Interviewer: A lysine stands on one of the target's strands, between a valine and a threonine, with a binder aspartate paired against it. The target is a DUF1573 domain-containing protein from Bacteroidota, possibly just one domain of it, and the binder is a nanobody, numbered sequentially along its chain.

Target: MKIIMKQHFFIFTILGVSFFCNAQDGVGSKIVFDNTTFNFGVLERGSKAECEFSFINKSLSPVAIAKVKASCGCTAPTWSKEPVKPNGSGKIKVKYNTNITGSFVKTITIYTTLDNETITLTIHGEVKKKPK

Starting design: QVQLQESGGGLVQAGGSLRLSCTTSGLTRGIHMISWFRQAPGEEREFVGAILVKFGILDYADSVKGRFTISRDNAKNTFYLQMNSLKTEDTAVYYCAAKYPSLVGYNNSEKYWGQGTQVTVSS

A model of the two together, with the target as the first chain:
């Protein structure tokens, strides 16, 4: 029984190649945000509504924010396209159009250059009608 | 920890309707948002819609607005995605996900995902 384990099996199991490869493969892109939700609270119509989401690149490779998609055009994300070095930091600024009244929640989906990891940010609040 | 289970996927003709369910169990107290995503083969996972659980406030991607509706049952442990006027472009695996609040001093709320349910829209 012990010896029927062939060379292919040993290459996979005993060389520890899968463990070494998995350890290195397991240290892929890792973007960690300090907060993923921002509450604007109560806003007046037409007021300025902006916030920032800060992150750290905890991976071993440089990472760039390749695309940021908001759930509607009422939400305008901006970000630097420059790669962020390992242990470096970056920001995503988000603006909300407060000419749309009422309670809102909006989702911002972030895509990086290094993996298919889905990262979402959330903004929410309420825009009051301005009395005349 | 929370567990999420999607159901209700299947084959439907274009123009038809389908209702997906996302049943939550385990540590469901304090869930901030329940979100729906979809992924077609070879594409990135795309946001579909979400509910801010405490207040019932809804968000939809522009591509589904007016056709899809998110709702919640009276027991508050099942969330629905009603999909009307389905198009072949809606063909994907649909996932639900849960997010807990972000708090100052906590690095992130954890995000939990269901295993997905296939929706296929034939012409």
């Amino acid at each position: 029984m012990k010896i029927i384990m062939k060379q292919h099996f040993f290459i996979f199991t005993i060389l520890g190649v899968s463990f070494f490869c998995n350890a290195q493969d397991g240290v892929g892109s890792k973007i960690v945000f300090d907060n993923t939700t921002f509450n604007f609270g109560v806003l007046e119509r037409g007021s300025k509504a902006e916030c920032e989401f800060s992150f750290i690149n905890k991976s071993l490779s440089p990472v760039a924010i390749a695309k940021v998609k908001a759930s509607c055009g009422c939400t305008a994300p901006t970000w630097s396209k420059e790669p962020v070095k390992p242990n470096g930091s970056g920001k995503i600024k988000v603006k909300y159009n407060t000419n749309i009244t009422g309670s809102f929640v909006k989702t911002i989906t972030i895509y990086t250059t290094l993996d298919n990891e889905t990262i979402t940010l959330t903004i929410h609040g309420e825009v009051k009608k301005k009395p005349k | 920890q929370v567990q999420l289970q999607e159901s209700g996927g299947g084959l439907v003709q274009a123009g038809g309707s389908l209702r997906l369910s996302c049943t939550t169990s385990g540590l469901t107290r304090g869930i901030h948002m329940i979100s729906w995503f979809r992924q077609a083969p070879g594409e990135e996972r795309e946001f579909v819609g979400a509910i801010l659980v405490k207040f019932g406030i809804l968000d939809y991607a522009d591509s589904v607005k007016g056709r899809f509706t998110i709702s919640r049952d009276n027991a508050k442990n099942t969330f629905y995605l009603q999909m009307n006027s389905l198009k072949t472009e809606d063909t994907a695996v649909y996932y639900c996900a849960a997010k807990y609040p972000s708090l100052v001093g906590y690095n992130n709320s954890e995000k939990y995902w269901g295993q997905g349910t296939q929706v296929t829209v034939s012409s």

How does the site look?

Designer: All structures and outcomes here are computed, not measured. That lysine, K106, belongs to a site made mostly of strands and rich in threonines. The binder's CDR2 lies along target S103 to T107, CDR3 reaches target F33 and T36, and the framework meets target K67, Y111 and T118.

Interviewer: The first design combines L58A and D59E in CDR2 with K111R in CDR3. What happens?

Designer: Binder L58 grazes target V105, and K111 hydrogen-bonds to target T120. D59 forms the salt bridge with K106 and hydrogen-bonds to target S71 and T107. With all three changed, the modelled interface deteriorates sharply, and no reliable pose emerges. A longer glutamate may overshoot D59's partners, but no mutation can be singled out. The starting design stays.

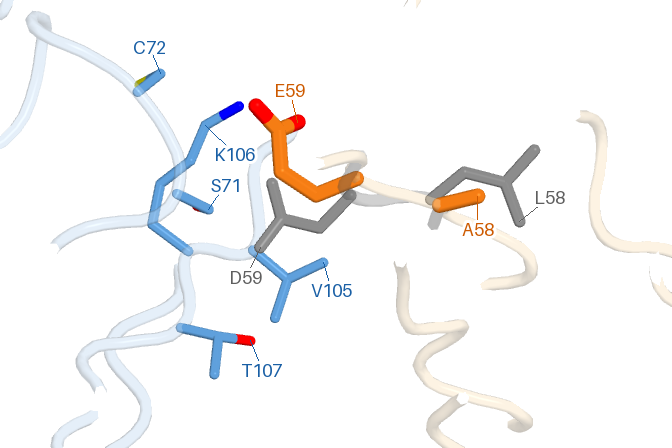
D59E and L58A overlaid on the earlier pose near target S71, V105, K106 and T107, with old side chains gray, new ones orange and target residues blue. Dashes in these pictures mark polar contacts in a single prediction; a bond that most other predictions lack is treated as absent in the text.

Interviewer: What about S102T, in CDR3?

Designer: The serine hydrogen-bonds to target T36, including its backbone. The modelled interface holds level. Threonine keeps no steady contact, which suggests those bonds are dispensable. It is not carried forward.

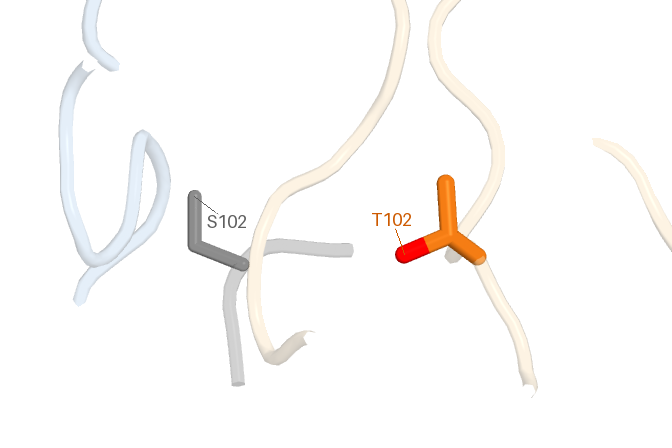
S102T with the old binder overlaid on the new pose, and no target residue near enough to draw.

Interviewer: And A50Y, in CDR2?

Designer: The alanine only brushes target T107. The modelled interface deteriorates severely. The binder has no dependable pose, probably because an aromatic ring cannot fit where a methyl group sits against the strand. Alanine stays.

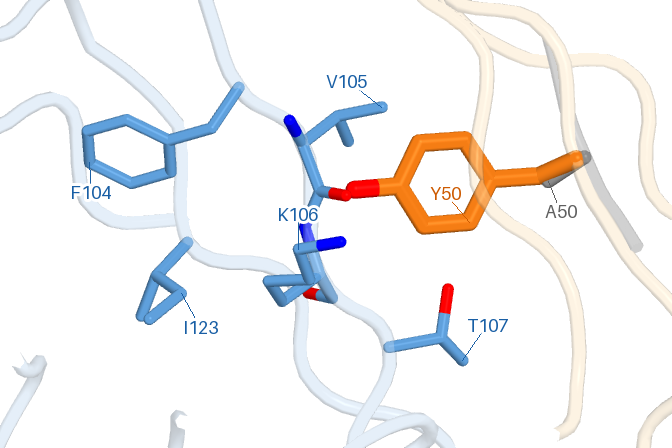
A50Y overlaid on the earlier pose, beside target F104, V105, K106 and T107.

Interviewer: In CDR1, what does H32I do?

Designer: Binder H32 rests against target H124. Swapping it leaves the modelled interface about the same. Isoleucine gives up H124 and just reaches target T37, so the histidine pairing seems to contribute little. The starting design remains the reference.

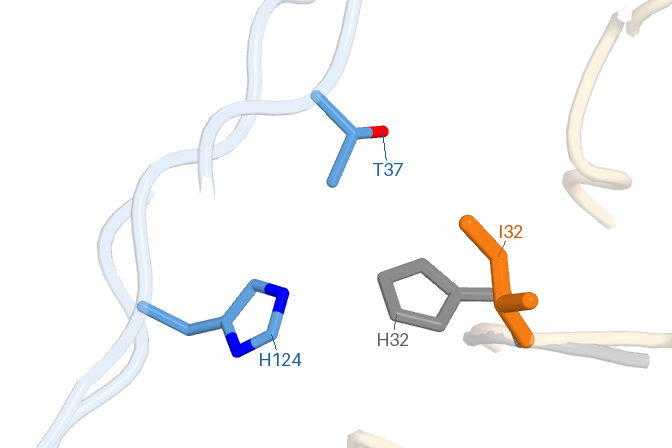
H32I with target T37 and H124.

Interviewer: And H32Q at the same position?

Designer: It replaces that same histidine against target H124, and the modelled interface improves. Glutamine also only skims target T37, but binder K99 gains a hydrogen bond to target T36. A flexible polar side chain may suit these threonines better than isoleucine does, though the benefit could be indirect. This becomes the best design so far.

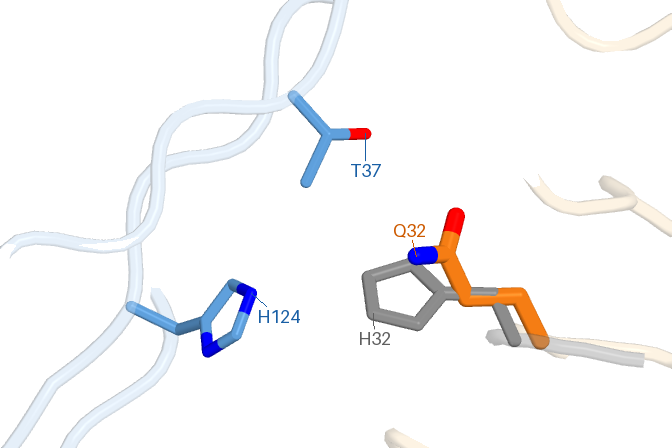
H32Q with target T37 and H124.

Interviewer: How does N107S fare in CDR3?

Designer: The binder's asparagine lies against target V32 and makes a backbone-to-backbone hydrogen bond with target F33. There is no real change in the modelled interface. Serine keeps the backbone bond, which needs no particular side chain, and binder Y106 now packs on V32, perhaps compensating. The mutation is not kept.

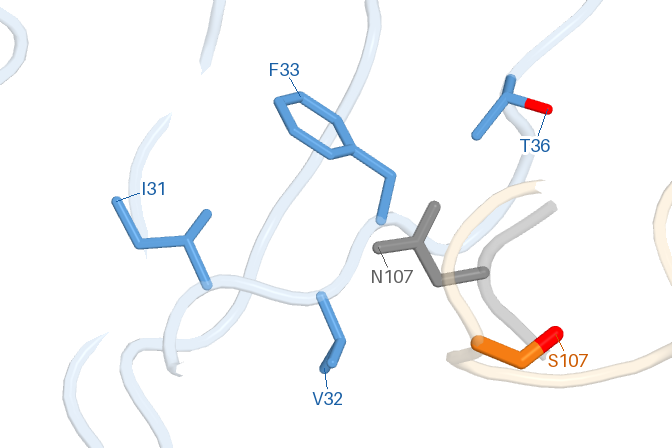
N107S with target I31, V32, F33 and T36.

Interviewer: What about G105P, in the same loop?

Designer: The binder's glycine makes only glancing contact with target D34. With proline, the modelled interface improves. Its ring packs on D34, and neighbouring binder Y106 gains contact with target V32, F33 and F55. Proline restricts a backbone that glycine leaves flexible, so it plausibly holds the tyrosine against those hydrophobic residues. G105P joins H32Q in the best design so far.

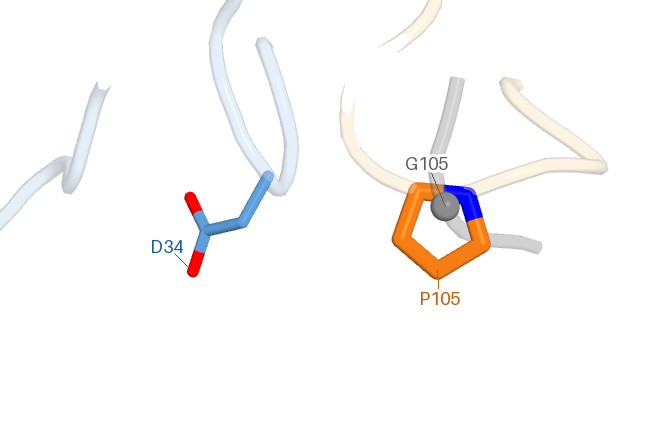
G105P with target D34.

Interviewer: Back in CDR2, what comes of A50Q?

Designer: Here the alanine still lightly touches target T107. The modelled interface deteriorates drastically, leaving no trustworthy pose. Glutamine is slimmer and more flexible than tyrosine yet fares similarly, which points to a shortage of room. Alanine is retained.

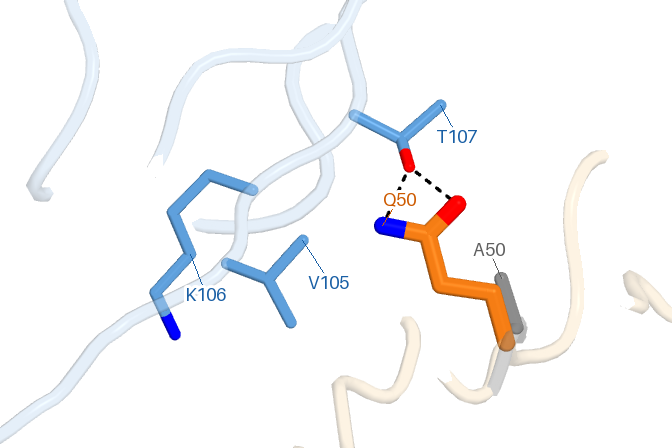
A50Q with target V105, K106 and T107.

Interviewer: And N108Y, in CDR3?

Designer: In the best design so far, this asparagine hydrogen-bonds to the backbone of target I31 and F33 and leans on target V32. The result is a large deterioration of the modelled interface. Tyrosine keeps the V32 contact but not the hydrogen bonds. Its bulk is a likely problem, since the loop runs close to the target backbone here. It is dropped.

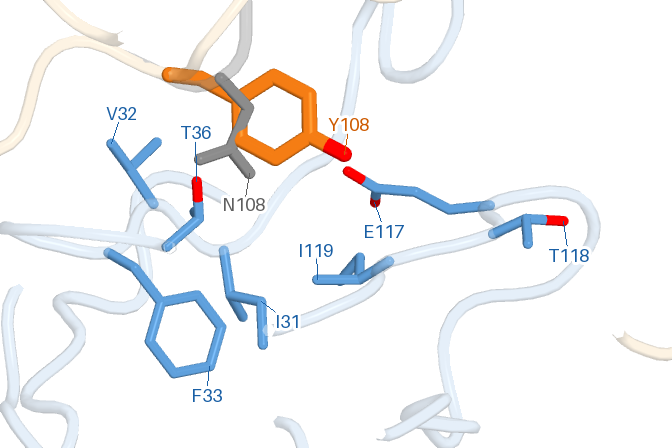
N108Y with target I31, V32, F33, T36 and T118.

Interviewer: What does S109I do next door?

Designer: The binder's serine has no lasting contact with the target. The modelled interface hardly shifts. Isoleucine merely brushes target D25, apparently finding no hydrophobic surface to cover, and is not adopted.

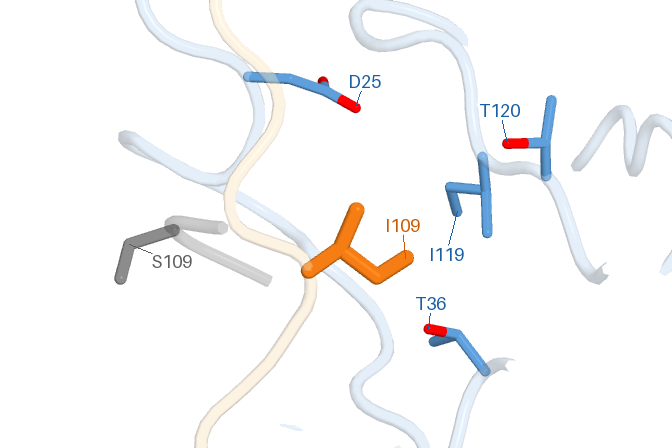
S109I with the old binder overlaid on the new pose, near target D25, T36, I119 and T120.

Interviewer: How do L52D in CDR2 and N108S and S109D in CDR3 do together?

Designer: Binder L52 sits against target H124, N108 bonds to the backbone of target I31 and F33, and S109 has no steady partner. Together, the mutations improve the modelled interface. D52 hydrogen-bonds to H124 and packs on target V105, while D109 hydrogen-bonds to target T36. S108 only grazes target V32. Binder M33 moves from target T122 to V105, and binder K99 loses its bond to T122.

Carboxylates are good acceptors for histidine and threonine, which may explain the gain, but none of the mutations is isolated. Serine also gives up the asparagine's backbone bonds, supporting bulk as the trouble with N108Y. All three enter the best design so far.

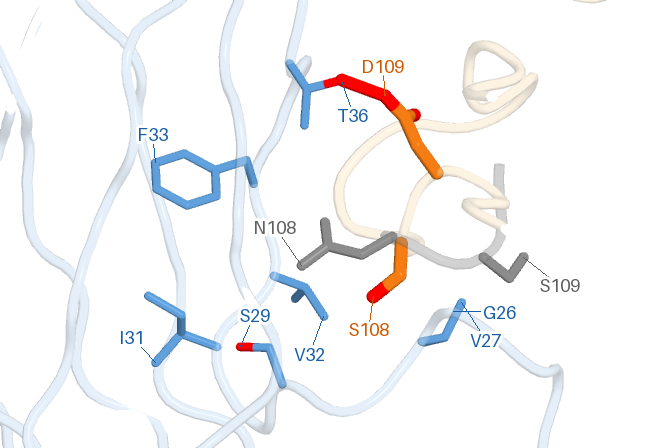
N108S and S109D with target I31, V32, F33 and T36.

Interviewer: What does A50Y do on this background?

Designer: The alanine's contact is still a faint one with target T107. Once again the modelled interface deteriorates steeply, with no credible pose. The nearby L52D has apparently opened no space for a ring, so alanine stays.

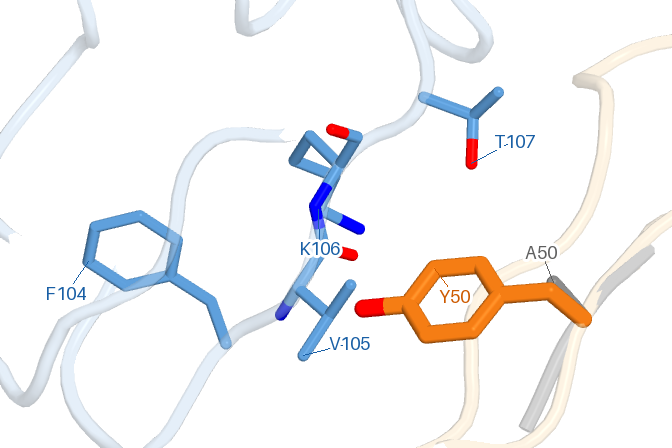
A50Y overlaid on the earlier pose, next to target F104, V105, K106 and T107.

Interviewer: And I57V, also in CDR2?

Designer: The isoleucine lies across target S103, F104 and V105. The modelled interface is essentially unchanged. Valine covers the same residues, so a branched hydrophobic side chain seems sufficient without the extra carbon. The best design so far keeps isoleucine.

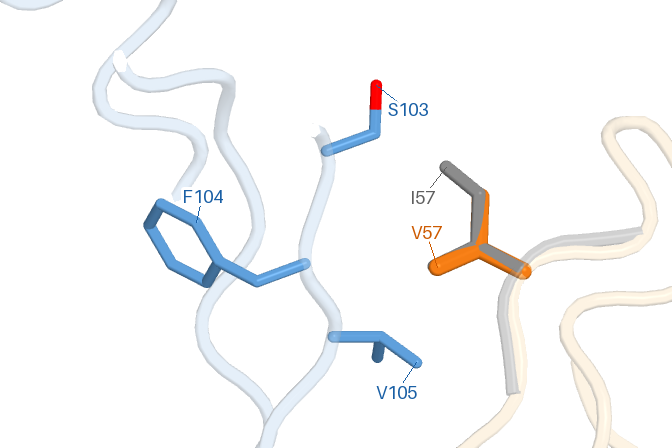
I57V with target S103, F104 and V105.

Interviewer: What happens with Y106L, in CDR3?

Designer: By now the binder's tyrosine packs on target V32, F33, D34, S54, F55 and I56, and its backbone hydrogen-bonds to target F33, D34 and K58. Replacing it makes the modelled interface deteriorate. Leucine only skims target K30 and V32, and binder D52 loses its bond to target H124. The broad ring probably seats the loop in a way that a smaller hydrophobic group cannot. Tyrosine is kept.

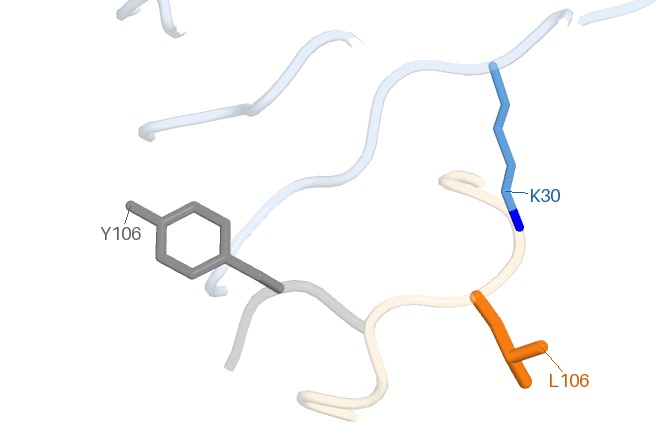
Y106L with the old binder overlaid on the new pose, near target K30.

Interviewer: And V104I, close by?

Designer: The binder's valine scarcely reaches target D34. The modelled interface neither improves nor deteriorates appreciably. Isoleucine makes the same faint contact, suggesting a peripheral position. Binder D52's bond to target H124 disappears here too, so that bond alone may count for little. Valine stays.

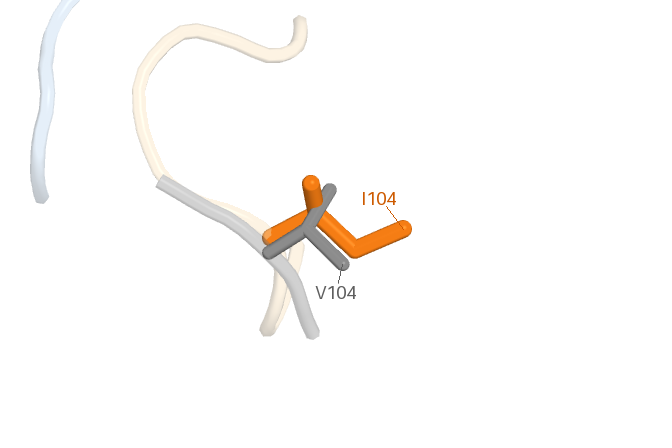
V104I, with no target residue near enough to draw.

Interviewer: How about K99F, at the base of CDR3?

Designer: The lysine hydrogen-bonds to target T36, including its backbone. With phenylalanine, the modelled interface deteriorates. The ring settles on target T120 but cannot donate those bonds. Binder F37 also loses target T118 and T120, and binder Q32 loses the hydrogen bond it now makes to target T37. A rigid ring among these threonines may push the neighbouring contacts apart. Lysine remains.

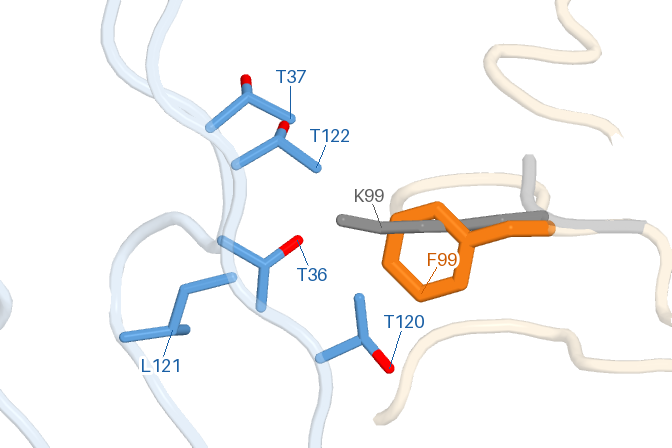
K99F with target T36, T37, T120, L121 and T122.

Interviewer: What does N107F do?

Designer: At this stage the binder's asparagine has only slight contact with target F33. The modelled interface comes out much the same. Phenylalanine just brushes target V32 and F33. Like the serine earlier, it suggests that this side chain matters little, and it is not carried forward.

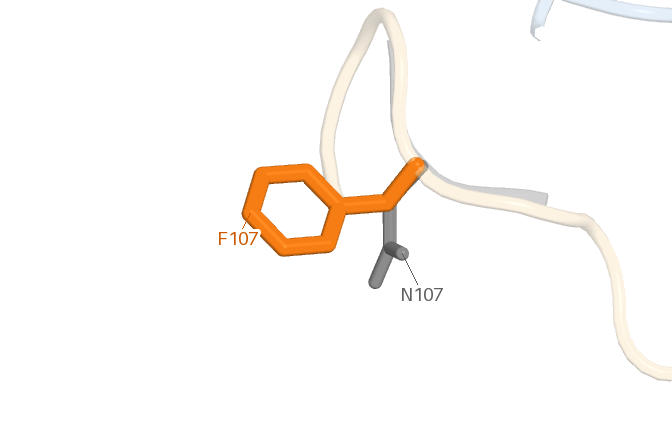
N107F, with no target residue near enough to draw.

Interviewer: Which design is best overall?

Designer: The one carrying H32Q, L52D, G105P, N108S and S109D. Its modelled interface is confidently predicted and greatly improved over the start, although real binding is unknown.

Final design: QVQLQESGGGLVQAGGSLRLSCTTSGLTRGIQMISWFRQAPGEEREFVGAIDVKFGILDYADSVKGRFTISRDNAKNTFYLQMNSLKTEDTAVYYCAAKYPSLVPYNSDEKYWGQGTQVTVSS

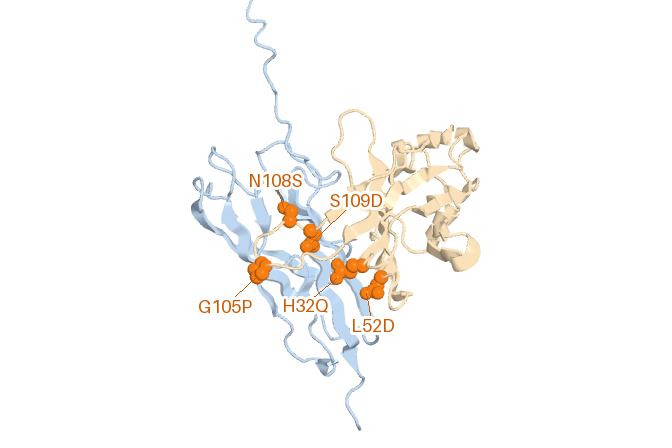
The whole final complex, with the target pale blue, the binder pale orange and side chains that differ from the start as orange spheres.

Interviewer: So what does this target want from a binder?

Designer: The predictions favor an aromatic residue at binder 106, spread over the target patch around V32, F33 and F55, with proline just before it. They favor polar partners for target T36 and T37: lysine at binder 99, glutamine at 32 and, less certainly, aspartate at 109. The aspartate at 52 and serine at 108 are likewise supported only as part of a group.

Along target S103 to T107, the predictions favor a branched hydrophobic residue at binder 57 and little bulk at 50. Binder D59 keeps its salt bridge with target K106, though it is never changed alone. The framework also carries contacts that no mutation tests, including E44 with target K67, F47 with target T107, and F37 and W113 with target T118.

Binder positions 102, 104 and 107 look tolerant of the changes tried. The things to avoid are larger side chains at 50, bulky rings at 99 or 108, and trading the tyrosine at 106 for a smaller aliphatic residue.